# Shaping a nanobody against an AraC/XylS-type helix-turn-helix protein

The surface covered by this nanobody lay mostly on helices of its target, an HTH araC/xylS-type domain-containing protein from Bacteroidales. It combined aliphatic and aromatic side chains with lysines and arginines, and extended to the loop at the start of the target chain.

Target sequence: MSTKQLYRKIKQYLGITPVEFIRQIRLRKAAQLLEQKKFTVSEVMYMVGFSSPGYFSKCFATQFGCTPRSFLERPEC

Starting nanobody sequence: QVQLQESGGGLVQPGGSLRLSCAASGSFPFDPGMGWYRQAPGKQREQVATILVFGIIDYADSVKGRFTISRDNAKNTVYLQMNSLKPEDTAVYYCNALEFDLSAKLHESWGQGTQVTVSS

Predicted structure:
Amino acid sequence: MSTKQLYRKIKQYLGITPVEFIRQIRLRKAAQLLEQKKFTVSEVMYMVGFSSPGYFSKCFATQFGCTPRSFLERPEC
Amino acid sequence: QVQLQESGGGLVQPGGSLRLSCAASGSFPFDPGMGWYRQAPGKQREQVATILVFGIIDYADSVKGRFTISRDNAKNTVYLQMNSLKPEDTAVYYCNALEFDLSAKLHESWGQGTQVTVSS
Repeated sequence: MSTKQLYRKIKQYLGITPVEFIRQIRLRKAAQLLEQKKFTVSEVMYMVGFSSPGYFSKCFATQFGCTPRSFLERPEC
Repeated sequence: QVQLQESGGGLVQPGGSLRLSCAASGSFPFDPGMGWYRQAPGKQREQVATILVFGIIDYADSVKGRFTISRDNAKNTVYLQMNSLKPEDTAVYYCNALEFDLSAKLHESWGQGTQVTVSS
């Protein structure tokens, strides 16, 4: 499947842009890594392709309802 | 980098069933989208079924209602249950993986393929 075909399907099924889709993939992986309790918030941030702690925290909270640090302590958020 | 290993192909009579499996291994930063393609002799490779991240499932019209794709995330394995098989389903079936690297570049990986033959 080409990148063009993939993003067409993503827009069809999810109604989101490619940028939003990539961000959601990165943040989903961040949550998975935090749940393993093997890594710091900073380590997870770099592992999933973010470089700004403030931006990472904001985007994570928008998607999951709490900051990465809160999620590390209490994944139920 | 993702390595893919298919299994479950074979010879079956029309109306029969087969279940294909594809195990993904290797190092990848994000969970891949996975799917099945097929290629009959003299034809172009065509999509059969895909299961993308966030659980998006898409089927070719020719297999809807007969084939079911599923995924065991704990094993990084995707399955294709093929029921009500027809001679036109005869093909080499390829496992496919789509993954993004840390730079958001899309990479595509293919298995070696498994033969499915449907004949009376």

The binder used all three of its complementarity-determining regions (CDRs). CDR1 lay against target Ile25, Arg26, Lys29 and Val48. CDR2 reached from target Lys9 and Tyr13 to Phe21 and Arg28, while CDR3 stretched from target Met1 across Phe21 and Ile22 to Val48.

The structures were computed rather than measured, so every effect on binding should be read as a prediction. Each mutant was made from the best design so far and compared with it.

## The polar edge of CDR1 and the flank of CDR2

When the binder was edited by Asp31Tyr, it was predicted to bind the target far less strongly. Binder Asp31 had formed a hydrogen bond with target Gln32, whereas the tyrosine found no lasting partner. Binder Phe28 gained contact with target Lys29, Leu33 and Met47, but binder Phe30 lost target Arg26 and Val48, and binder Val53 lost target Ile25. The bulky ring may have rearranged CDR1 at a cost that the new packing could not repay. The edit was dropped.

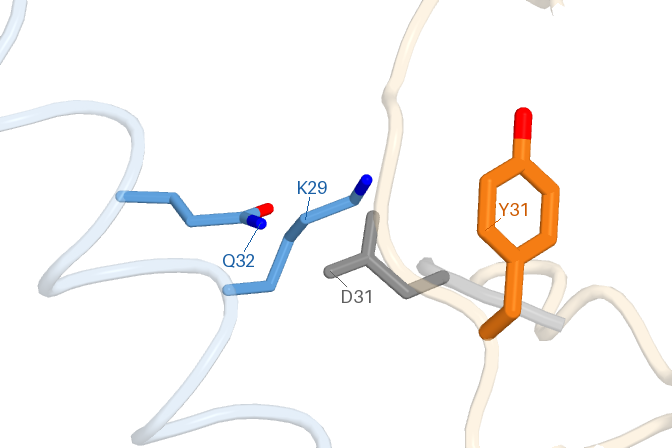
Asp31Tyr is shown near target Lys29 and Gln32, with the old side chain in gray, the new one in orange and target residues in blue. The close-ups each come from a single predicted structure, whose polar contacts are dashed; a bond that most other predictions lack is treated as absent in the text.

With Ile57Trp, the modelled binder appeared to bind about as tightly as before. Both side chains only grazed target Tyr13, so the larger ring probably had little to engage. New packing elsewhere, of binder Pro32 against target Phe21 and binder Thr50 and Glu108 against target Met1, brought no evident benefit. Isoleucine was retained.

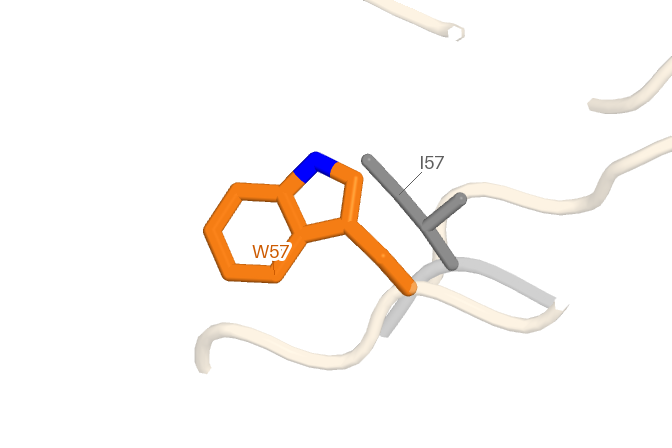
Ile57Trp is shown with no target residue close enough to be drawn.

## The aromatic contacts with the helices

Given Phe100Thr, the binder was expected to bind far worse. In CDR3, Phe100 had rested on a hydrophobic patch formed by target Leu6, Tyr7, Phe21, Ile22 and Ile25. The mutant could not be placed reliably on the target, so its contacts were unknown. A small, partly polar side chain presumably could not cover the patch as the ring had, and the edit was discarded.

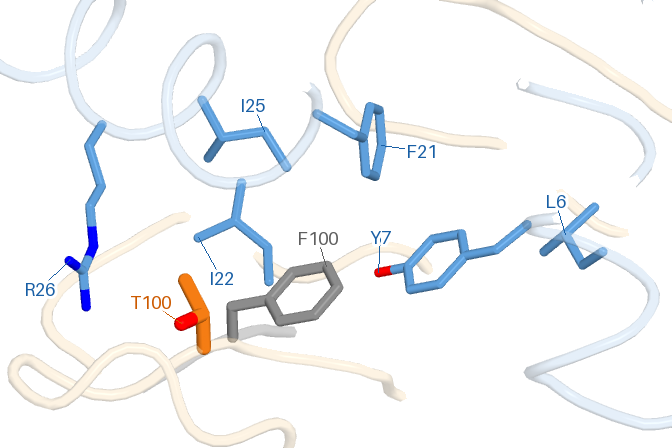
Phe100Thr is shown with target Leu6, Tyr7, Phe21, Ile22, Ile25 and Arg26.

Against the best design so far, Phe54Tyr/Ala104Val was predicted to bind worse. Binder Phe54 had packed against target Leu14, Phe21, Gln24, Ile25 and Arg28. Tyrosine kept Leu14 and Phe21 and formed a hydrogen bond with Gln24, but gave up the remaining packing. In CDR3, Val104 touched target Ile22 as alanine had, while binder Pro32 gained target Leu6 and Phe21. Trading nonpolar contact for a hydrogen bond may have been unfavorable, although neither edit was tested alone. Neither was kept.

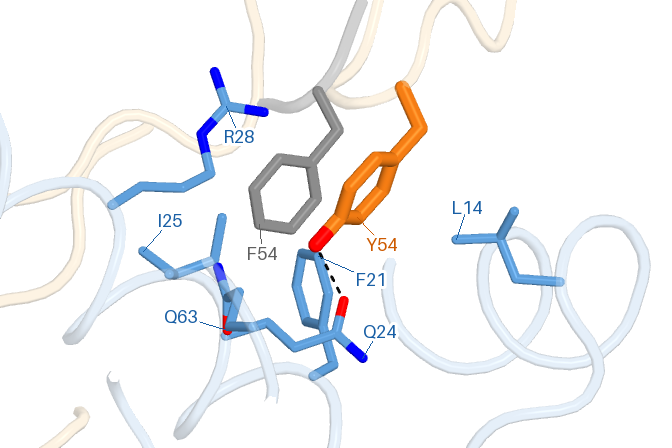
Phe54Tyr is shown with target Leu14, Phe21, Gln24, Ile25, Arg28 and Gln63.

Bearing Phe30Thr/Ile56Leu, the binder was computed to bind less strongly. Binder Phe30 had lain against target Ile25, Arg26, Lys29 and Val48, but threonine made no persistent contact. In CDR2, Leu56 kept target Tyr13 but lost the contact that isoleucine had made with target Leu14. Either loss of packing could have contributed, and both edits were dropped.

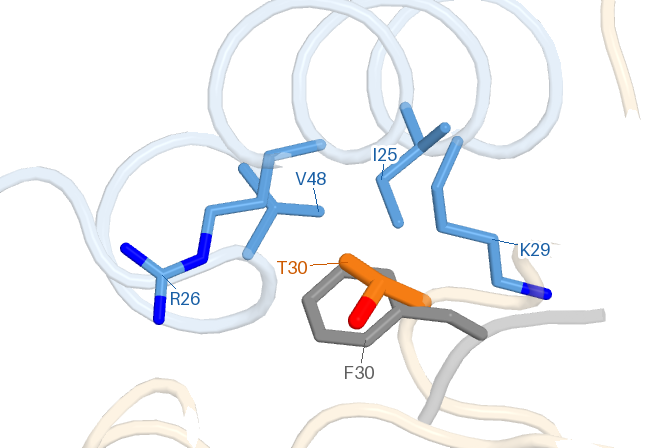
Phe30Thr is shown with target Ile25, Arg26, Lys29 and Val48.

Taken as a pair, Phe100Ser/Ser103Trp appeared to disfavor predicted binding severely. Binder Ser103 had only brushed target Arg26, and the mutant's position was too uncertain to reveal what either new residue did. The result resembled that of Phe100Thr, suggesting that removal of the ring from the hydrophobic patch was enough to explain it, though the tryptophan may also have mattered. The starting sequence remained the best design so far.

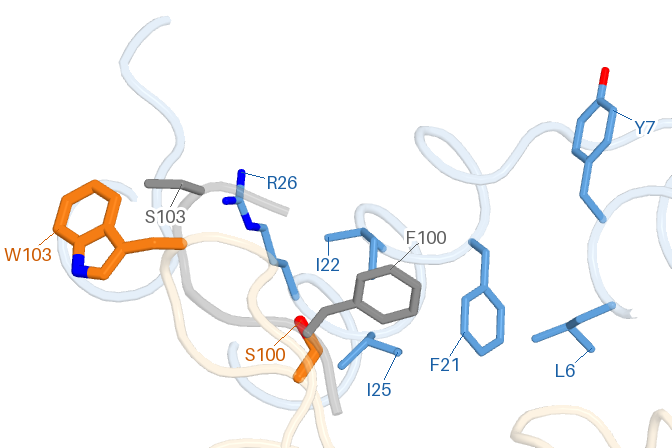
Phe100Ser/Ser103Trp is shown with target Leu6, Tyr7, Phe21, Ile22, Ile25 and Arg26.

## CDR1 beside target Ile25 and Lys29

Once edited by Phe30Trp, the binder was predicted to bind less strongly. Tryptophan reached the same target residues as phenylalanine: Ile25, Arg26, Lys29 and Val48. Binder Pro32 gained target Phe21, but binder Leu102 lost target Val48. The larger ring may have crowded the place where CDR1 and CDR3 both approached that valine. It was not retained.

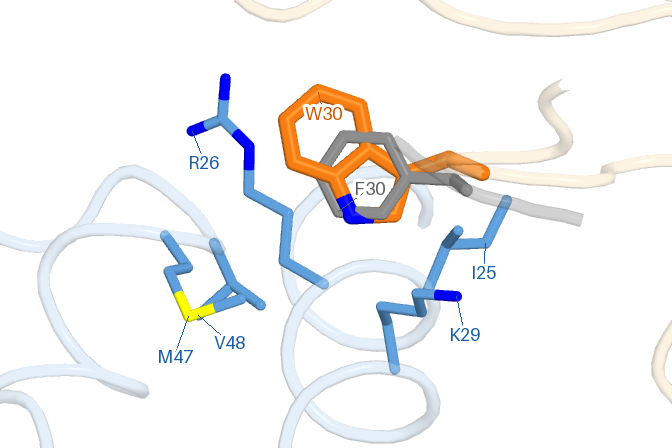
Phe30Trp is shown with target Ile25, Arg26, Lys29, Met47 and Val48.

With Phe30Leu, the modelled binder appeared to bind more tightly. Leucine gave up target Val48 but still packed against Ile25, Arg26 and Lys29. Although arginine and lysine are charged, their hydrocarbon stems can support a nonpolar neighbor. The backbone of binder Phe28 gained a hydrogen bond to target Lys29, while binder Pro32 and Thr50 met target Phe21 and Met1, respectively. A smaller hydrophobic side chain may have let the loop settle more comfortably. Phe30Leu was carried forward.

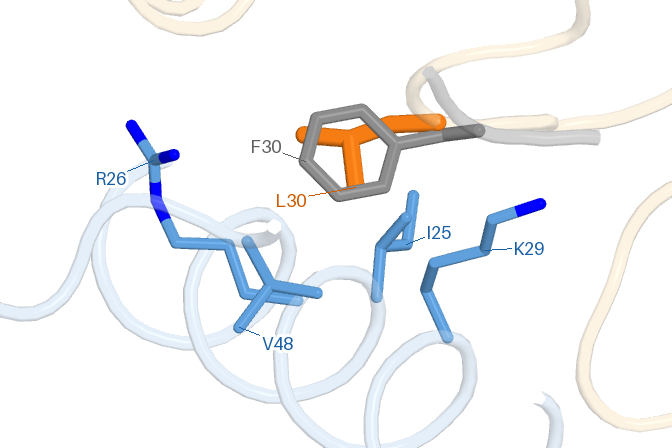
Phe30Leu is shown with target Ile25, Arg26, Lys29 and Val48.

## The target's amino terminus and the helical face

Given Glu108Gln, the binder was expected to bind much as before. Both versions of this CDR3 residue packed against target Met1 and formed a hydrogen bond with its backbone. The neutral amide preserved the interaction, so the negative charge seemed dispensable. Glutamate stayed in place.

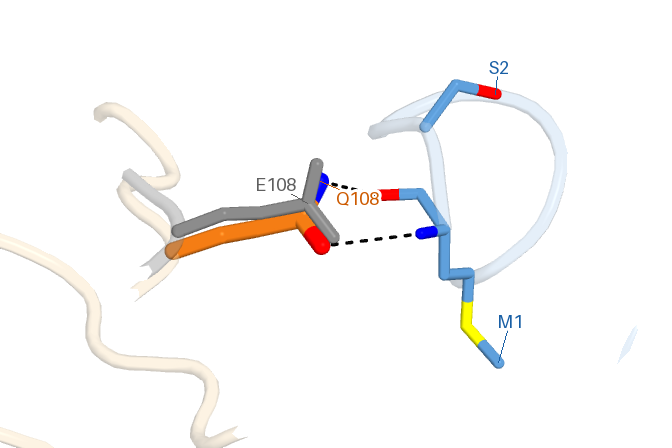
Glu108Gln is shown with target Met1 and Ser2.

Compared with the best design so far, Pro32Val/Leu98Glu was predicted to bind better. In CDR1, valine kept proline's contact with target Phe21 and added target Leu6. In CDR3, glutamate preserved leucine's packing against target Met1 and added a hydrogen bond to its backbone. Binder Asp31 also gained a salt bridge with target Arg28.

In exchange, binder Phe28 lost its hydrogen bond to target Lys29, and binder Leu52 and Phe100 lost target Leu6. The new packing and polar contacts plausibly outweighed these losses, but the gain could not be assigned to one edit. Both were carried forward alongside Phe30Leu.

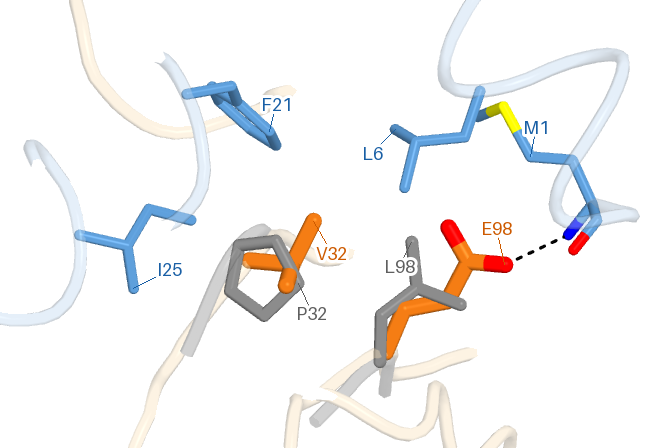
Pro32Val/Leu98Glu is shown with target Met1, Leu6, Phe21 and Ile25.

Bearing Val53Thr, the binder was computed to bind less strongly. Valine in CDR2 had packed against target Phe21, Ile25 and Arg28. Threonine, similar in shape, kept Phe21 and Ile25 and formed a hydrogen bond with Arg28, while the salt bridge from binder Asp31 to that arginine disappeared. The new bond may have been poor compensation for the lost bridge and for placing a hydroxyl beside nonpolar surface. Valine was retained.

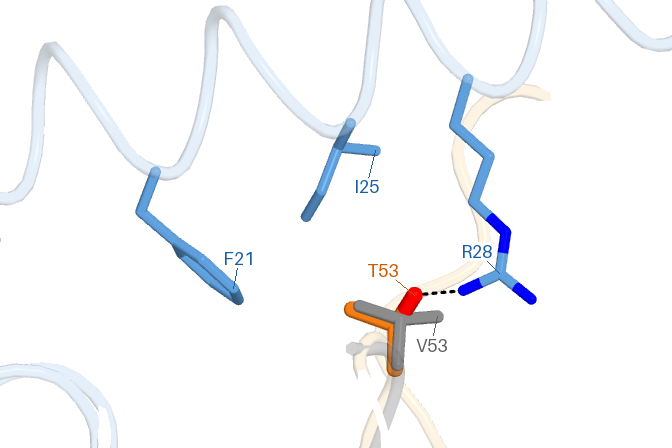
Val53Thr is shown with target Phe21, Ile25 and Arg28.

Taken on its own, Leu30Ile appeared to disfavor binding in the prediction. Isoleucine kept target Ile25 and Lys29 but lost Arg26. Binder Asp31 lost its salt bridge, and binder Val32 and Phe100 lost target Phe21 and Ile22, respectively. Gains elsewhere, including a backbone hydrogen bond from binder Pro29 to target Lys29 and packing of binder Phe100 against target Leu6, did not make up the difference. Because isoleucine branches closer to the backbone than leucine does, shape probably mattered here as well as size. Leucine stayed.

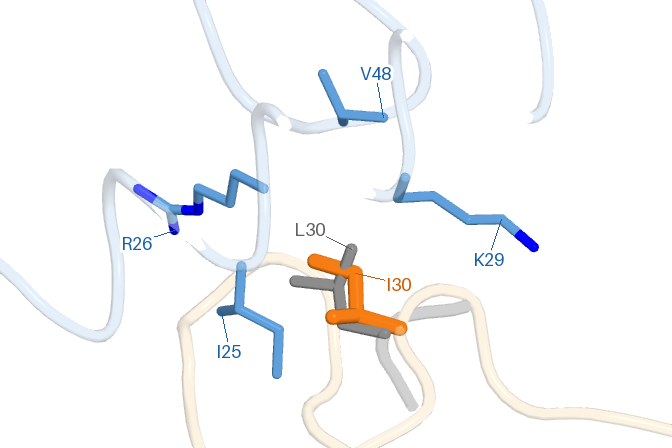
Leu30Ile is shown with target Ile25, Arg26, Lys29 and Val48.

## Along CDR3 and the rim of CDR1

When edited by Leu102Asp, the binder was predicted to bind far less strongly. Binder Leu102 had packed against target Val48 while its backbone formed a hydrogen bond with target Arg26. Aspartate sustained neither contact, despite carrying a charge opposite to the arginine's. Leucine's nonpolar packing may have held the backbone in position for that bond. The edit was discarded.

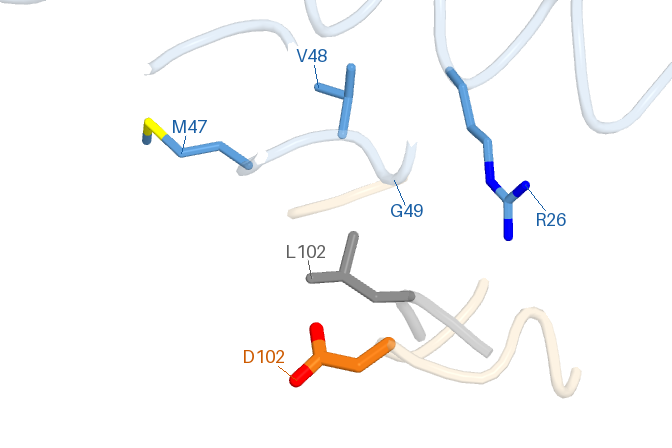
Leu102Asp is shown with target Arg26, Met47, Val48 and Gly49.

With Glu98Tyr, the modelled binder appeared to bind about as tightly. Like glutamate, tyrosine lay against target Met1 and formed a hydrogen bond with its backbone. The position therefore seemed to tolerate quite different side chains that could do both, without requiring a charge. Glutamate was kept.

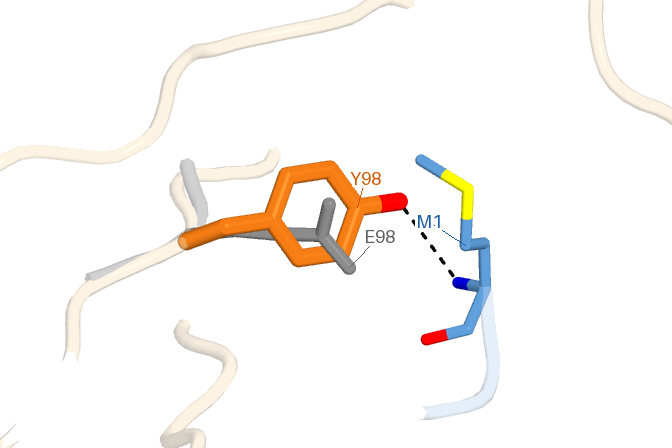
Glu98Tyr is shown with target Met1.

Given Ala104Pro, the binder was expected to bind little differently. Proline touched target Ile22 as alanine had, suggesting that either compact, nonpolar residue suited the site. Binder Phe100 regained target Leu6, but it and binder Val32 lost target Phe21, and binder Val53 lost target Ile25. The contacts did not explain why these losses cost so little. Alanine remained.

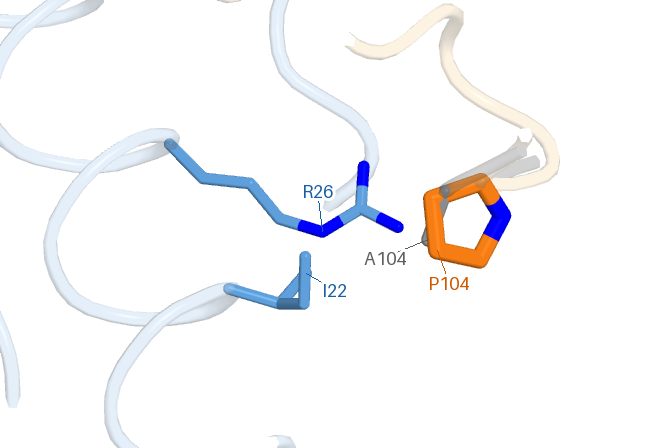
Ala104Pro is shown with target Ile22 and Arg26.

Set against the best design so far, Pro29Phe was predicted to bind better. Proline in CDR1 had only grazed target Lys29, and phenylalanine made similarly faint contact with target Lys29 and Met47, so direct packing explained little. Binder Phe28 recovered its backbone hydrogen bond to target Lys29, while binder Val53 lost target Arg28. Releasing proline's constraint on the backbone may have allowed a more favorable loop shape. The edit was kept.

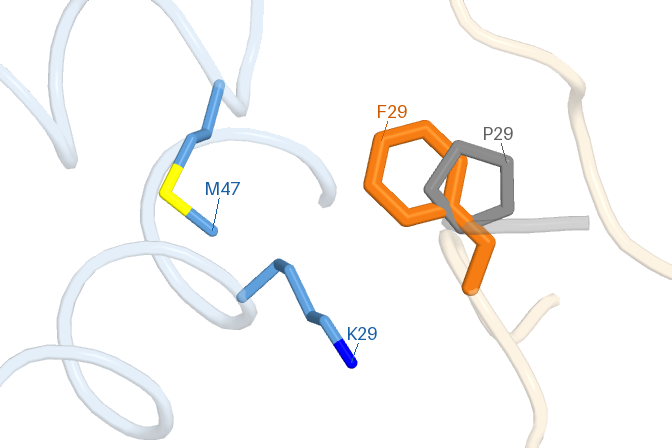
Pro29Phe is shown with target Lys29 and Met47.

## The interface as a whole

The best design overall carried Pro29Phe/Phe30Leu/Pro32Val/Leu98Glu. It was predicted to bind far better than the starting nanobody, and its interface was modelled with confidence.

Final nanobody sequence: QVQLQESGGGLVQPGGSLRLSCAASGSFFLDVGMGWYRQAPGKQREQVATILVFGIIDYADSVKGRFTISRDNAKNTVYLQMNSLKPEDTAVYYCNAEEFDLSAKLHESWGQGTQVTVSS

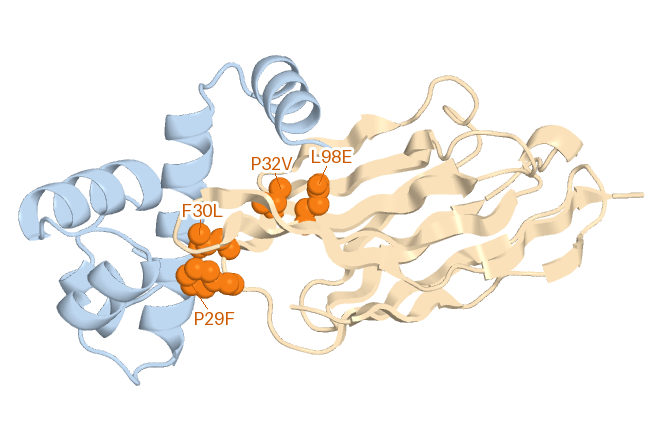
The whole final complex is shown with the target in pale blue, the binder in pale orange and the side chains that differ from the start as orange spheres.

The predictions favored a binder that covered the target's helical face with well-fitted nonpolar side chains. In CDR3, this meant Phe100 over target Phe21, Ile22 and Ile25, Leu102 against target Val48, and a compact residue at position 104. In CDR2, Val53 was preferred to threonine, while the support for Phe54 and Ile56 came from their contacts and from paired edits. CDR1 fared best with leucine at position 30, phenylalanine at 29 and aspartate at 31. Valine at binder position 32 was favored together with glutamate at 98.

Polar contacts bordered this core. Binder Asp58, which was never varied, paired with target Lys9 and Tyr13. Binder positions 98 and 108 accepted charged or neutral side chains able to form a hydrogen bond with the backbone of target Met1.

The predictions argued against small polar residues at binder position 100, aspartate at 102, tyrosine at 31, and tryptophan or isoleucine at 30. They also cautioned against adding hydroxyl groups to the nonpolar contacts of CDR2, even where a new hydrogen bond could form.